# Fitting a helical minibinder to an Rrf2 family regulator

A tryptophan, flanked by a phenylalanine and several leucines, marked the binding site on the target, an Rrf2 family transcriptional regulator from Solirubrobacter. Small polar side chains and glutamates bordered this hydrophobic surface. The binder was a 73-residue miniprotein with three helices.

Target sequence: MPAPTNTQFSLAVHVLTLLGSQAPALVSSEFLAGSAGTSPEHVRRVLAPLRRAGLVRSRPGPSGGWQLDGAGCETTLGEIWRAVHGDAGVLGVHVAAPDCDVGQRIQSALEDLERRAVDALVAELDQQTLGQLVSETSGVTLSGRT

Starting binder: GESPKEKDEREAKEFLKKLKKKLKTAKKNGLSKETVDVLENFIEANGGMKIMRDILDRIIDRLEKRAAEAAAQ

Backbone model:
Amino acid sequence: MPAPTNTQFSLAVHVLTLLGSQAPALVSSEFLAGSAGTSPEHVRRVLAPLRRAGLVRSRPGPSGGWQLDGAGCETTLGEIWRAVHGDAGVLGVHVAAPDCDVGQRIQSALEDLERRAVDALVAELDQQTLGQLVSETSGVTLSGRT
Amino acid sequence: GESPKEKDEREAKEFLKKLKKKLKTAKKNGLSKETVDVLENFIEANGGMKIMRDILDRIIDRLEKRAAEAAAQ
């Protein structure tokens, strides 16, 4: 029986939550990969779109690593979703367009319903911040207990 | 005994079964077919990560609640 698979989104959430818990320290791809149970190459593939979206920054070299950028812990899970998936084809539920007019209109309507469903999911993701996850997973980092 | 990796895989499978059952109930309670389909794909793609399991559970609850509230209006 196949184990549930990692995706770019769930790995991105894991990686960013770990960066938040370690802030302001730079964190290596190797450390992030060990925590996530994956390879450093896979982590770097996920980090690339996050960097392009301004959610992380990197410092090259042996003393380098990754840290949160932009809004930091105020970043929402919806922003992470959008950074990983972009604006198009978010969950791969598309069906090839049919050859007839009626079929094309049905396909367009189904795509609109899918888009609305994805928008509802992303809106719920926008209700959670990275900082909330950091607090929930660490118990001490963002709760403000000093 | 069960290795740590085998334990995580078993817990992930049990959680996915729980979430899929939850979606069947949510569909009966008014969540649209398209939303259920999107959530099934989301769960299959993301449910393997431990950090995602509680998030997925909460998202299904909130979407089901919003759908039930919309139907009641």

In the starting model, binder helix 2 laid Val38 against target Ala117 and Val118, and set Phe42 among target Trp81, Phe9, Leu121 and Leu125. The following loop and Met52, at the start of helix 3, covered the target helix that carries Ser10 and His14. Farther along helix 3, isoleucines met target leucines and arginines paired with target glutamates.

Each variant was made from the best design so far, the incumbent, and compared with it. All structures and effects came from calculations on the interface, and none from experiment.

## Helix 2 and the adjoining loop

The first variant combined A12K, V38A and M49F, and it was computed to be strongly unfavorable. Binder Val38 had rested on target Ala117 and Val118, and Met49 on target Ser10 and His14, while Ala12 lay outside the interface in helix 1. No reliable binding arrangement emerged. Lost packing at position 38 or a rigid ring at position 49 could have contributed, but the effects could not be separated.

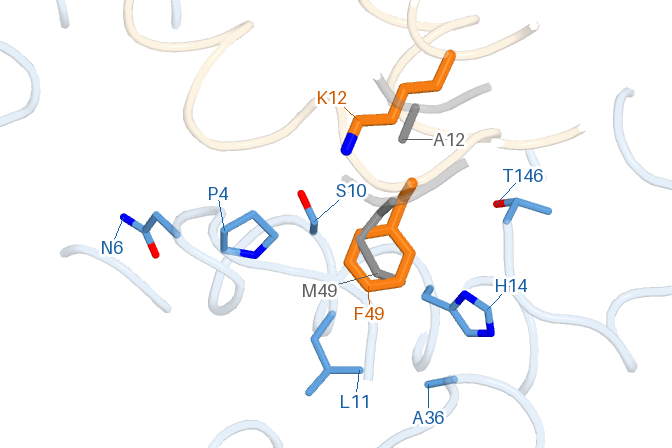
Binder substitutions M49F and A12K, with old side chains in gray, new ones in orange and target residues, including Ser10 and His14, in blue. Here and below, any dashes link polar atoms that lie close in one sampled model; the text counts only contacts that most of the models share.

E44R, tried alone, was computed to be essentially neutral, so the starting design remained the incumbent. Neither glutamate nor arginine at this helix 2 position engaged the target consistently, which probably explains why reversing the charge mattered so little. Elsewhere, binder Ile51 picked up a contact with target Thr137, to no evident benefit.

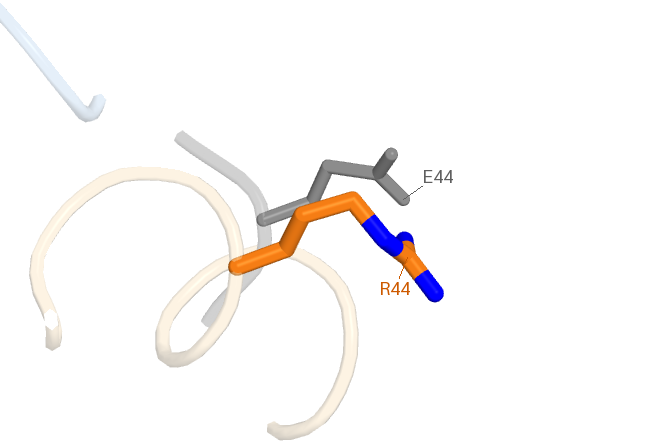
Binder substitution E44R, with no target residue near enough to be drawn.

Together, N41T, A45Y and M52S were computed to be highly unfavorable. Binder Asn41 had only grazed target Leu91, but Ala45 had sat against target Thr7 with a backbone hydrogen bond, and Met52 had covered target Phe9, Ser10 and Val13. The variant could not be placed with confidence. Tyrosine may have been too large for the alanine's space, and serine too short and polar to replace methionine.

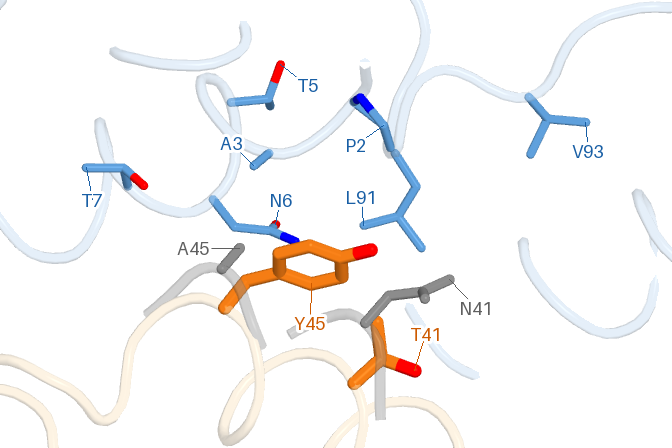
Binder substitutions A45Y and N41T near target Asn6, Thr7 and Leu91.

For L16F, M52Y and I59V, the computed effect was also very unfavorable. Binder Leu16 had made no lasting target contact, whereas Ile59 had lain against target Leu121, Glu124 and Leu125. Valine might have loosened that packing, and a stiff tyrosine might have fitted poorly where the flexible Met52 met target Phe9 and Val13. The modelled complex was too uncertain to check either idea.

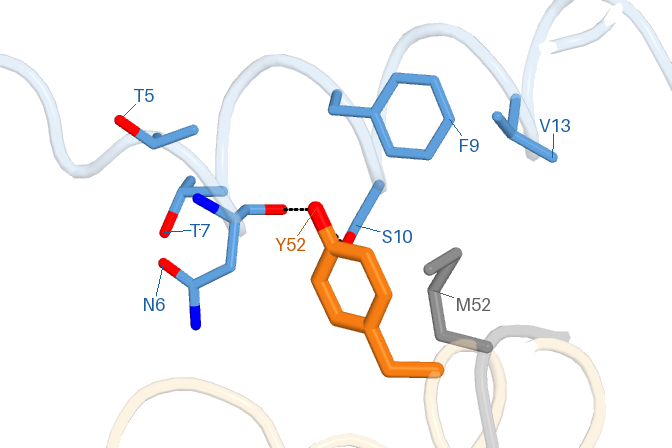
Binder substitution M52Y beside target Phe9, Ser10 and Val13.

A variant carrying E9A, F42L and N46A was computed to be markedly unfavorable and had no dependable bound structure. Binder Glu9 had been away from the target. Phe42 had occupied the hydrophobic patch around target Trp81, and Asn46 had hydrogen-bonded to target Thr7 and the backbone of Ser10. Leucine lacks the broad aromatic face and alanine lacks the amide, so either loss could have mattered.

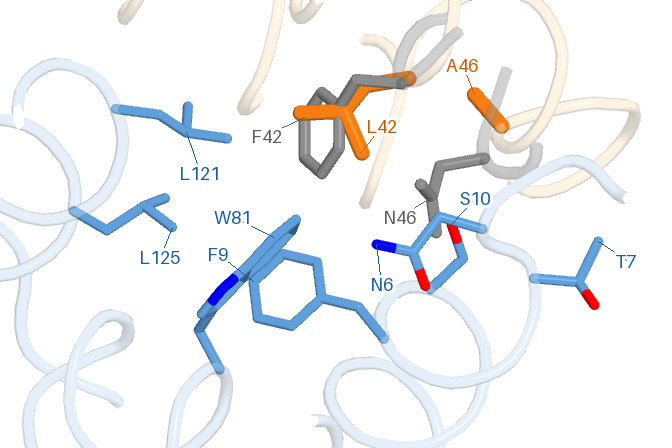
Binder substitutions F42L and N46A with target Thr7, Phe9, Ser10 and Trp81.

The combination of F42Y, M49S and M52A was computed to be strongly unfavorable. Its position on the target was unresolved, leaving only the old contacts as a guide. Tyrosine would have brought a hydroxyl into the nonpolar surroundings of target Trp81 and Leu121, which is costly without a hydrogen-bond partner. Shortening both binder methionines may also have uncovered the target surface from Phe9 to His14.

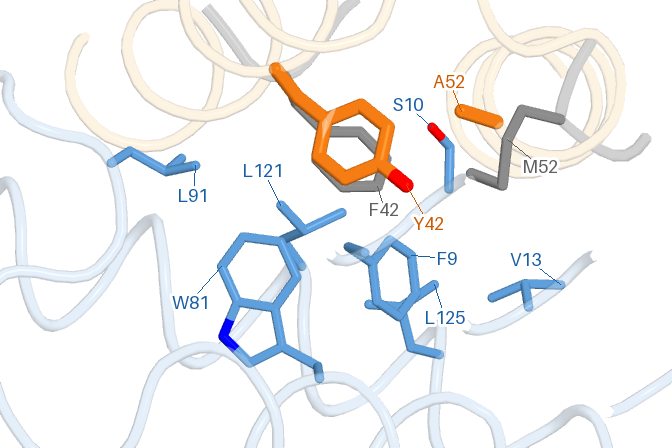
Binder substitutions F42Y and M52A, laid onto the incumbent's pose, with target Phe9, Val13, Trp81 and Leu121.

When N46D, M49S and E69A were introduced, the result was computed to be very unfavorable, with no convincing complex. Binder Glu69 had not engaged the target, while Asn46 and Met49 had both touched target Ser10. Asparagine can donate a hydrogen bond through its side chain, but charged aspartate cannot. That difference may have disrupted the bond to the target backbone, although it was not tested alone.

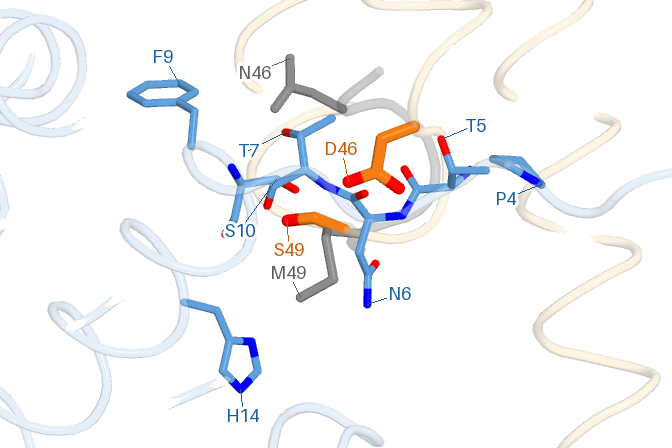
Binder substitutions N46D and M49S, superimposed on the incumbent's pose, near target Thr7, Ser10 and His14.

## The turn into helix 3

The single substitution D54P was computed to be strongly favorable, and this variant became the incumbent. Neither aspartate nor proline at binder position 54 held a contact with the target, and the salt bridge from binder Arg62 to target Glu124 disappeared, so the contacts did not explain the gain. The position lay in the first turn of helix 3, where proline's restricted backbone is often well accommodated. It may have helped to fix the start of the helix and thereby to position Met52 and Ile55.

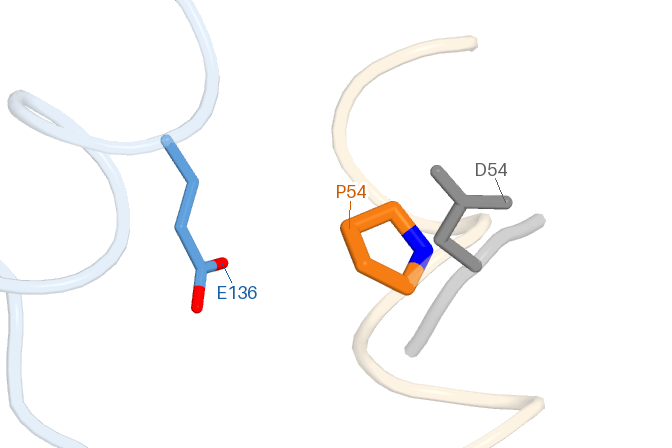
Binder substitution D54P with target Glu136.

On that background, G48E, M49S and L56I were computed to be favorable, and all three were carried forward. Binder positions 48 and 56 had no persistent target contact before or after. Ser49 merely brushed target Ser10, where methionine had leaned on both Ser10 and His14. Meanwhile, binder Val38 reached target Leu121 and Arg62 recovered its salt bridge to target Glu124.

A small adjustment in how the binder sat might account for this, but no one substitution could be credited. Since M49S was tolerated here, the earlier losses that included it more plausibly arose from its companions, though the background had changed.

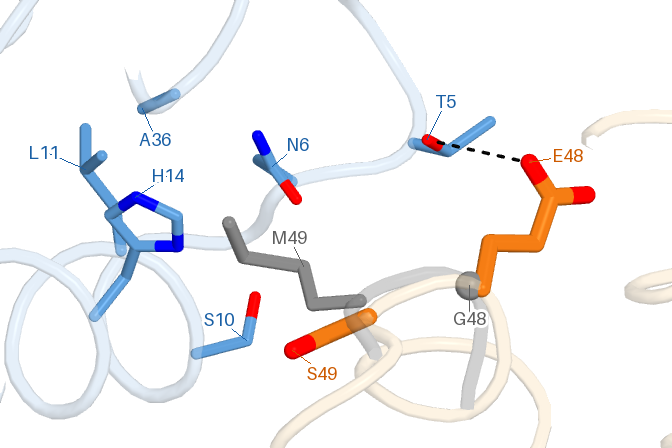
Binder substitutions M49S and G48E near target Asn6, Ser10 and His14.

## Along the target helix from Leu113 to Gln127

T35V by itself was computed to make no appreciable difference and was not retained. In binder helix 2, threonine had only skimmed target Ala117, and the similarly shaped valine settled against it. Exchanging a hydroxyl for a methyl suited this nonpolar neighbor, but the added contact apparently counted for little.

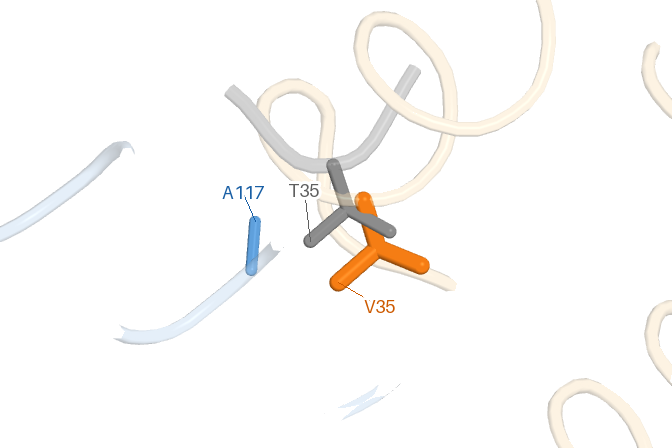
Binder substitution T35V beside target Ala117.

The set K5I, R58N and I59F was computed to be highly unfavorable. Binder Lys5 had been outside the interface, but Arg58 had formed a hydrogen bond with target Gln128 and a salt bridge with target Glu136. The shorter, neutral asparagine could not supply that charge pair, and phenylalanine may have crowded the space that Ile59 had filled beside target Leu121 and Leu125. No trustworthy complex was available to distinguish these possibilities.

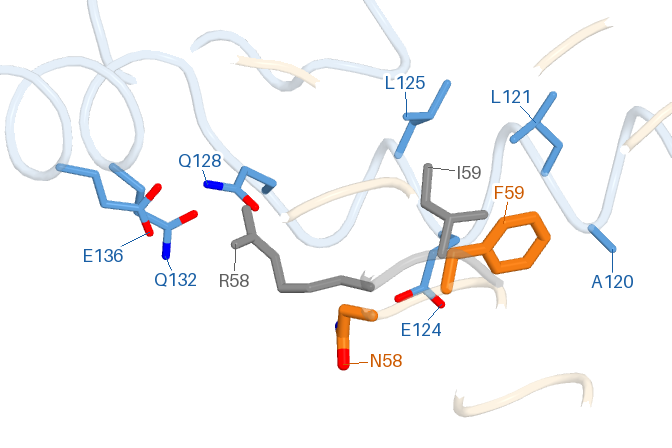
Binder substitutions I59F and R58N with target Leu121, Leu125, Gln128 and Glu136.

On its own, V38S was computed to be strongly unfavorable. Binder Val38 had nestled among target Ala117, Val118 and Leu121, and with serine there the binder no longer had a well-defined place on the target. Here the effect belonged to one position. Serine probably left the hydrophobic surface poorly covered while offering a hydroxyl that those side chains could not satisfy.

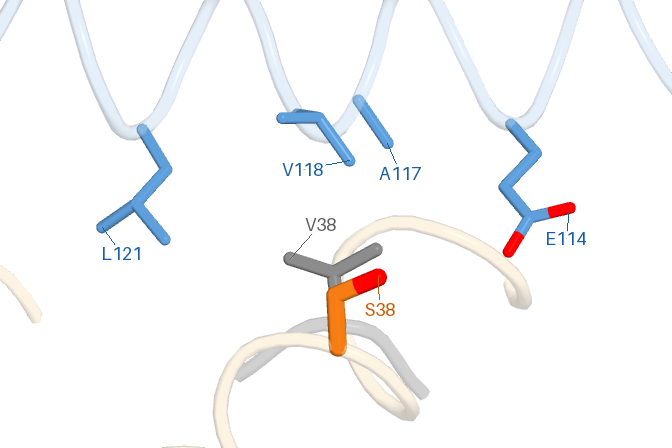
Binder substitution V38S, laid onto the incumbent's pose, with target Ala117, Val118 and Leu121.

## The central patch and its borders

A variant with N46D, I51Y and M52A was computed to be very unfavorable, and its binding geometry was uncertain. In the incumbent, Asn46 had bonded to the backbone of target Ser10, Ile51 had touched target His14 and Thr17, and Met52 had spanned target Phe9, Ser10 and Val13. All three substitutions thus faced the same target helix. A new charge, a bulkier ring or a vacated space could each have spoiled the fit.

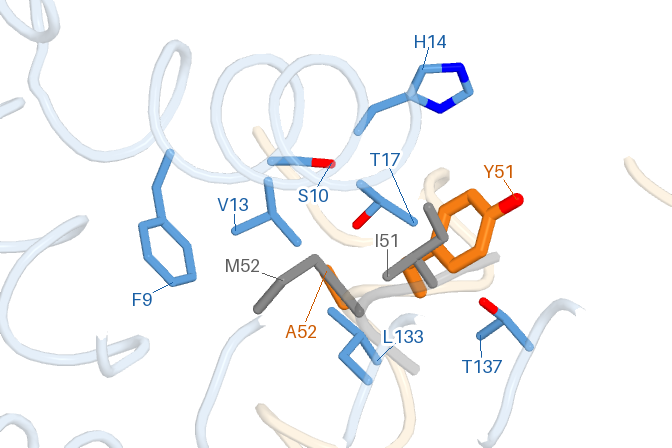
Binder substitutions I51Y and M52A near target Phe9, Val13, His14 and Thr17.

Combining V38S, F42M and E48D was computed to be markedly unfavorable and gave no credible bound arrangement. Binder Glu48 had lacked a regular target partner. Methionine may have matched target Phe9, Trp81 and Leu121 less well than the ring of Phe42 had. However, V38S alone had already caused a large loss, so this variant said little about position 42.

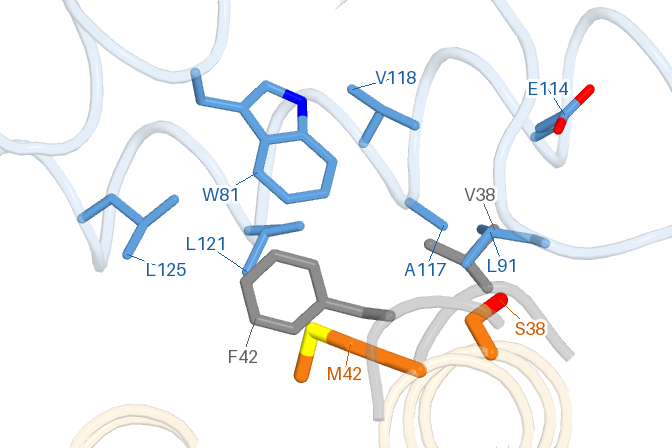
Binder substitutions F42M and V38S with target Trp81, Ala117, Val118 and Leu121.

For E48D alone, the computed effect was about neutral, and the incumbent kept its glutamate. Neither side chain in this binder loop stayed in touch with the target. Shortening it while preserving the negative charge presumably left the interface much as it was.

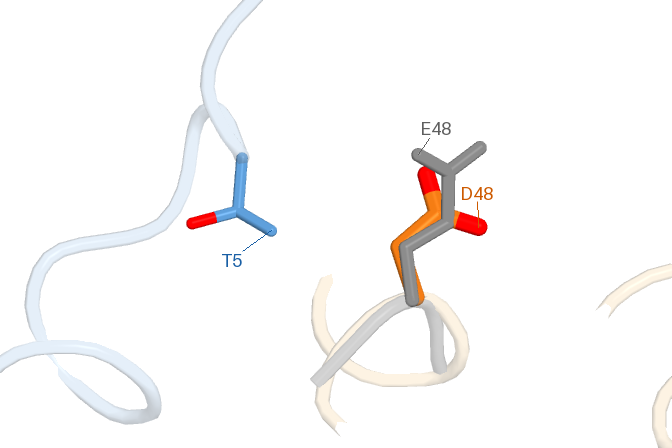
Binder substitution E48D near target Thr5.

F15E, T35V and R66K were jointly computed to be favorable, and all three passed into the new incumbent. Binder position 15, in helix 1, remained clear of the target. Val35 again rested on target Ala117, and Lys66 preserved the salt bridge that arginine had made with target Glu124. Binder Arg62 exchanged its packing against that glutamate for a hydrogen bond to its backbone.

Because T35V had been neutral alone, the gain probably involved another substitution or the combination. The contacts did not settle which.

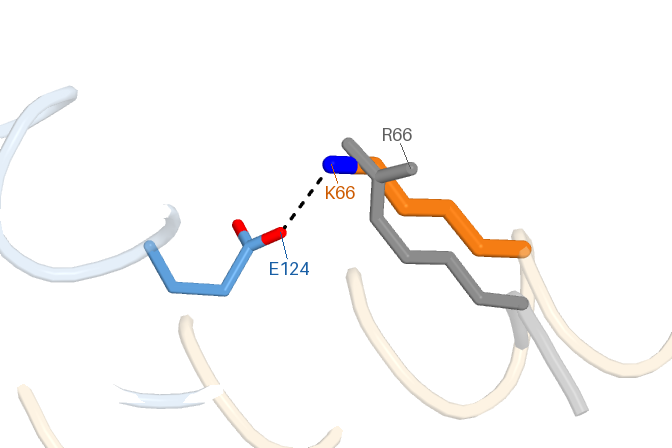
Binder substitution R66K beside target Glu124.

The variant bearing V38S, F42M and M52L was computed to be highly unfavorable. Binder Val38, Phe42 and Met52 had together covered a largely hydrophobic stretch from target Ala117, past Trp81, to Val13. Without them, the binder could not be positioned reliably. Serine at position 38 was again a likely cause, leaving open whether methionine and leucine could have served at the other positions.

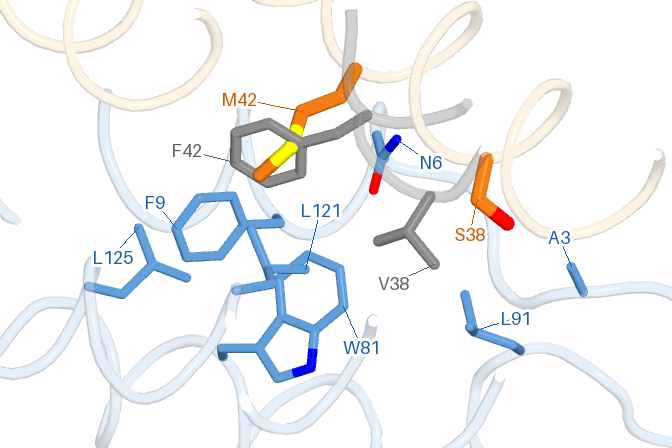
Binder substitutions F42M and V38S with target Phe9, Trp81, Leu121 and Leu125.

With N46L, I51T and M52E, the outcome was computed to be strongly unfavorable, and no clear binding mode remained. Leucine could not reproduce the side-chain hydrogen bond from binder Asn46 to the backbone of target Ser10. Threonine offered less nonpolar surface than Ile51, which by then lay against target His14, Leu133 and Leu142. Glutamate would have put a charge beside target Phe9 and Val13. Any of these might have contributed.

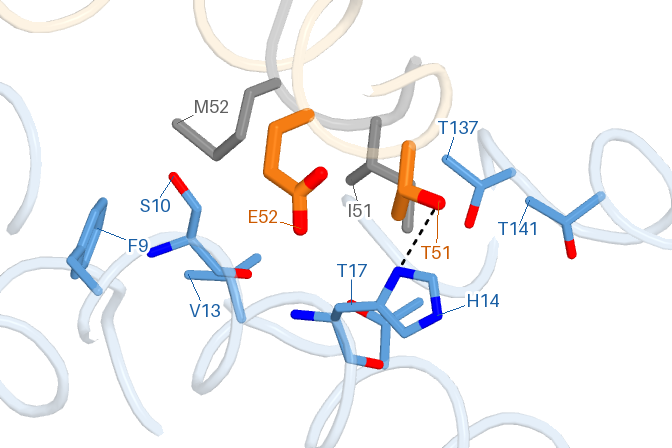
Binder substitutions I51T and M52E near target Phe9, Ser10, Val13 and His14.

## The interface as a whole

The best design carried F15E, T35V, G48E, M49S, D54P, L56I and R66K. It was computed to be far more favorable than the start, and its interface was predicted with confidence.

Final binder: GESPKEKDEREAKEELKKLKKKLKTAKKNGLSKEVVDVLENFIEANGESKIMRPIIDRIIDRLEKKAAEAAAQ

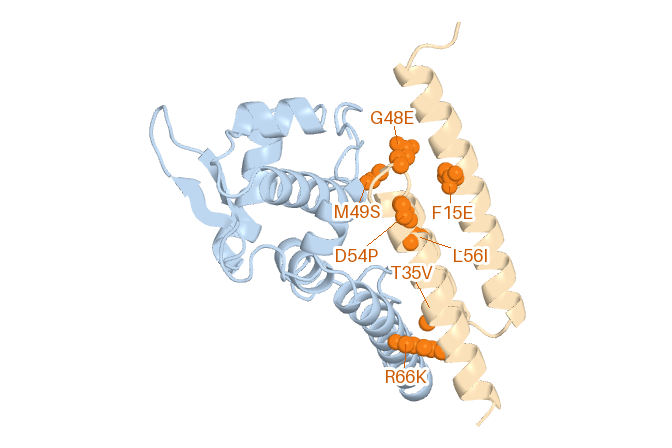
The final complex, with the target in pale blue, the binder in pale orange and side chains that differ from the start as orange spheres.

The predictions favored a binder that kept its hydrophobic center: Val38 against target Ala117, Val118 and Leu121, Phe42 beside target Trp81 and Phe9, and Met52 over target Phe9 and Val13. Binder Ile51, Ile55 and Ile59 extended this surface onto neighboring target leucines. The evidence was clearest for a nonpolar side chain at position 38. Positions 42, 51, 52 and 59 were altered only in combinations, and position 55 was never varied.

Around that center, the favored models kept an amide at binder position 46 for the backbone of target Ser10, a small residue at 45, and Arg58 for target Gln128 and Glu136. Positive side chains at 62 and 66 faced target Glu124, with either arginine or lysine serving at 66. Positions 35, 44, 48 and 49 tolerated change, and the largest predicted gain came from proline at 54, outside the contact surface.

For this target, the predictions therefore favored refining the loop and the start of helix 3 while preserving the central side chains. They argued against a small polar residue at position 38 and, less directly, against shrinking, enlarging or charging the other central hydrophobic residues, or giving up the polar contacts of Asn46 and Arg58.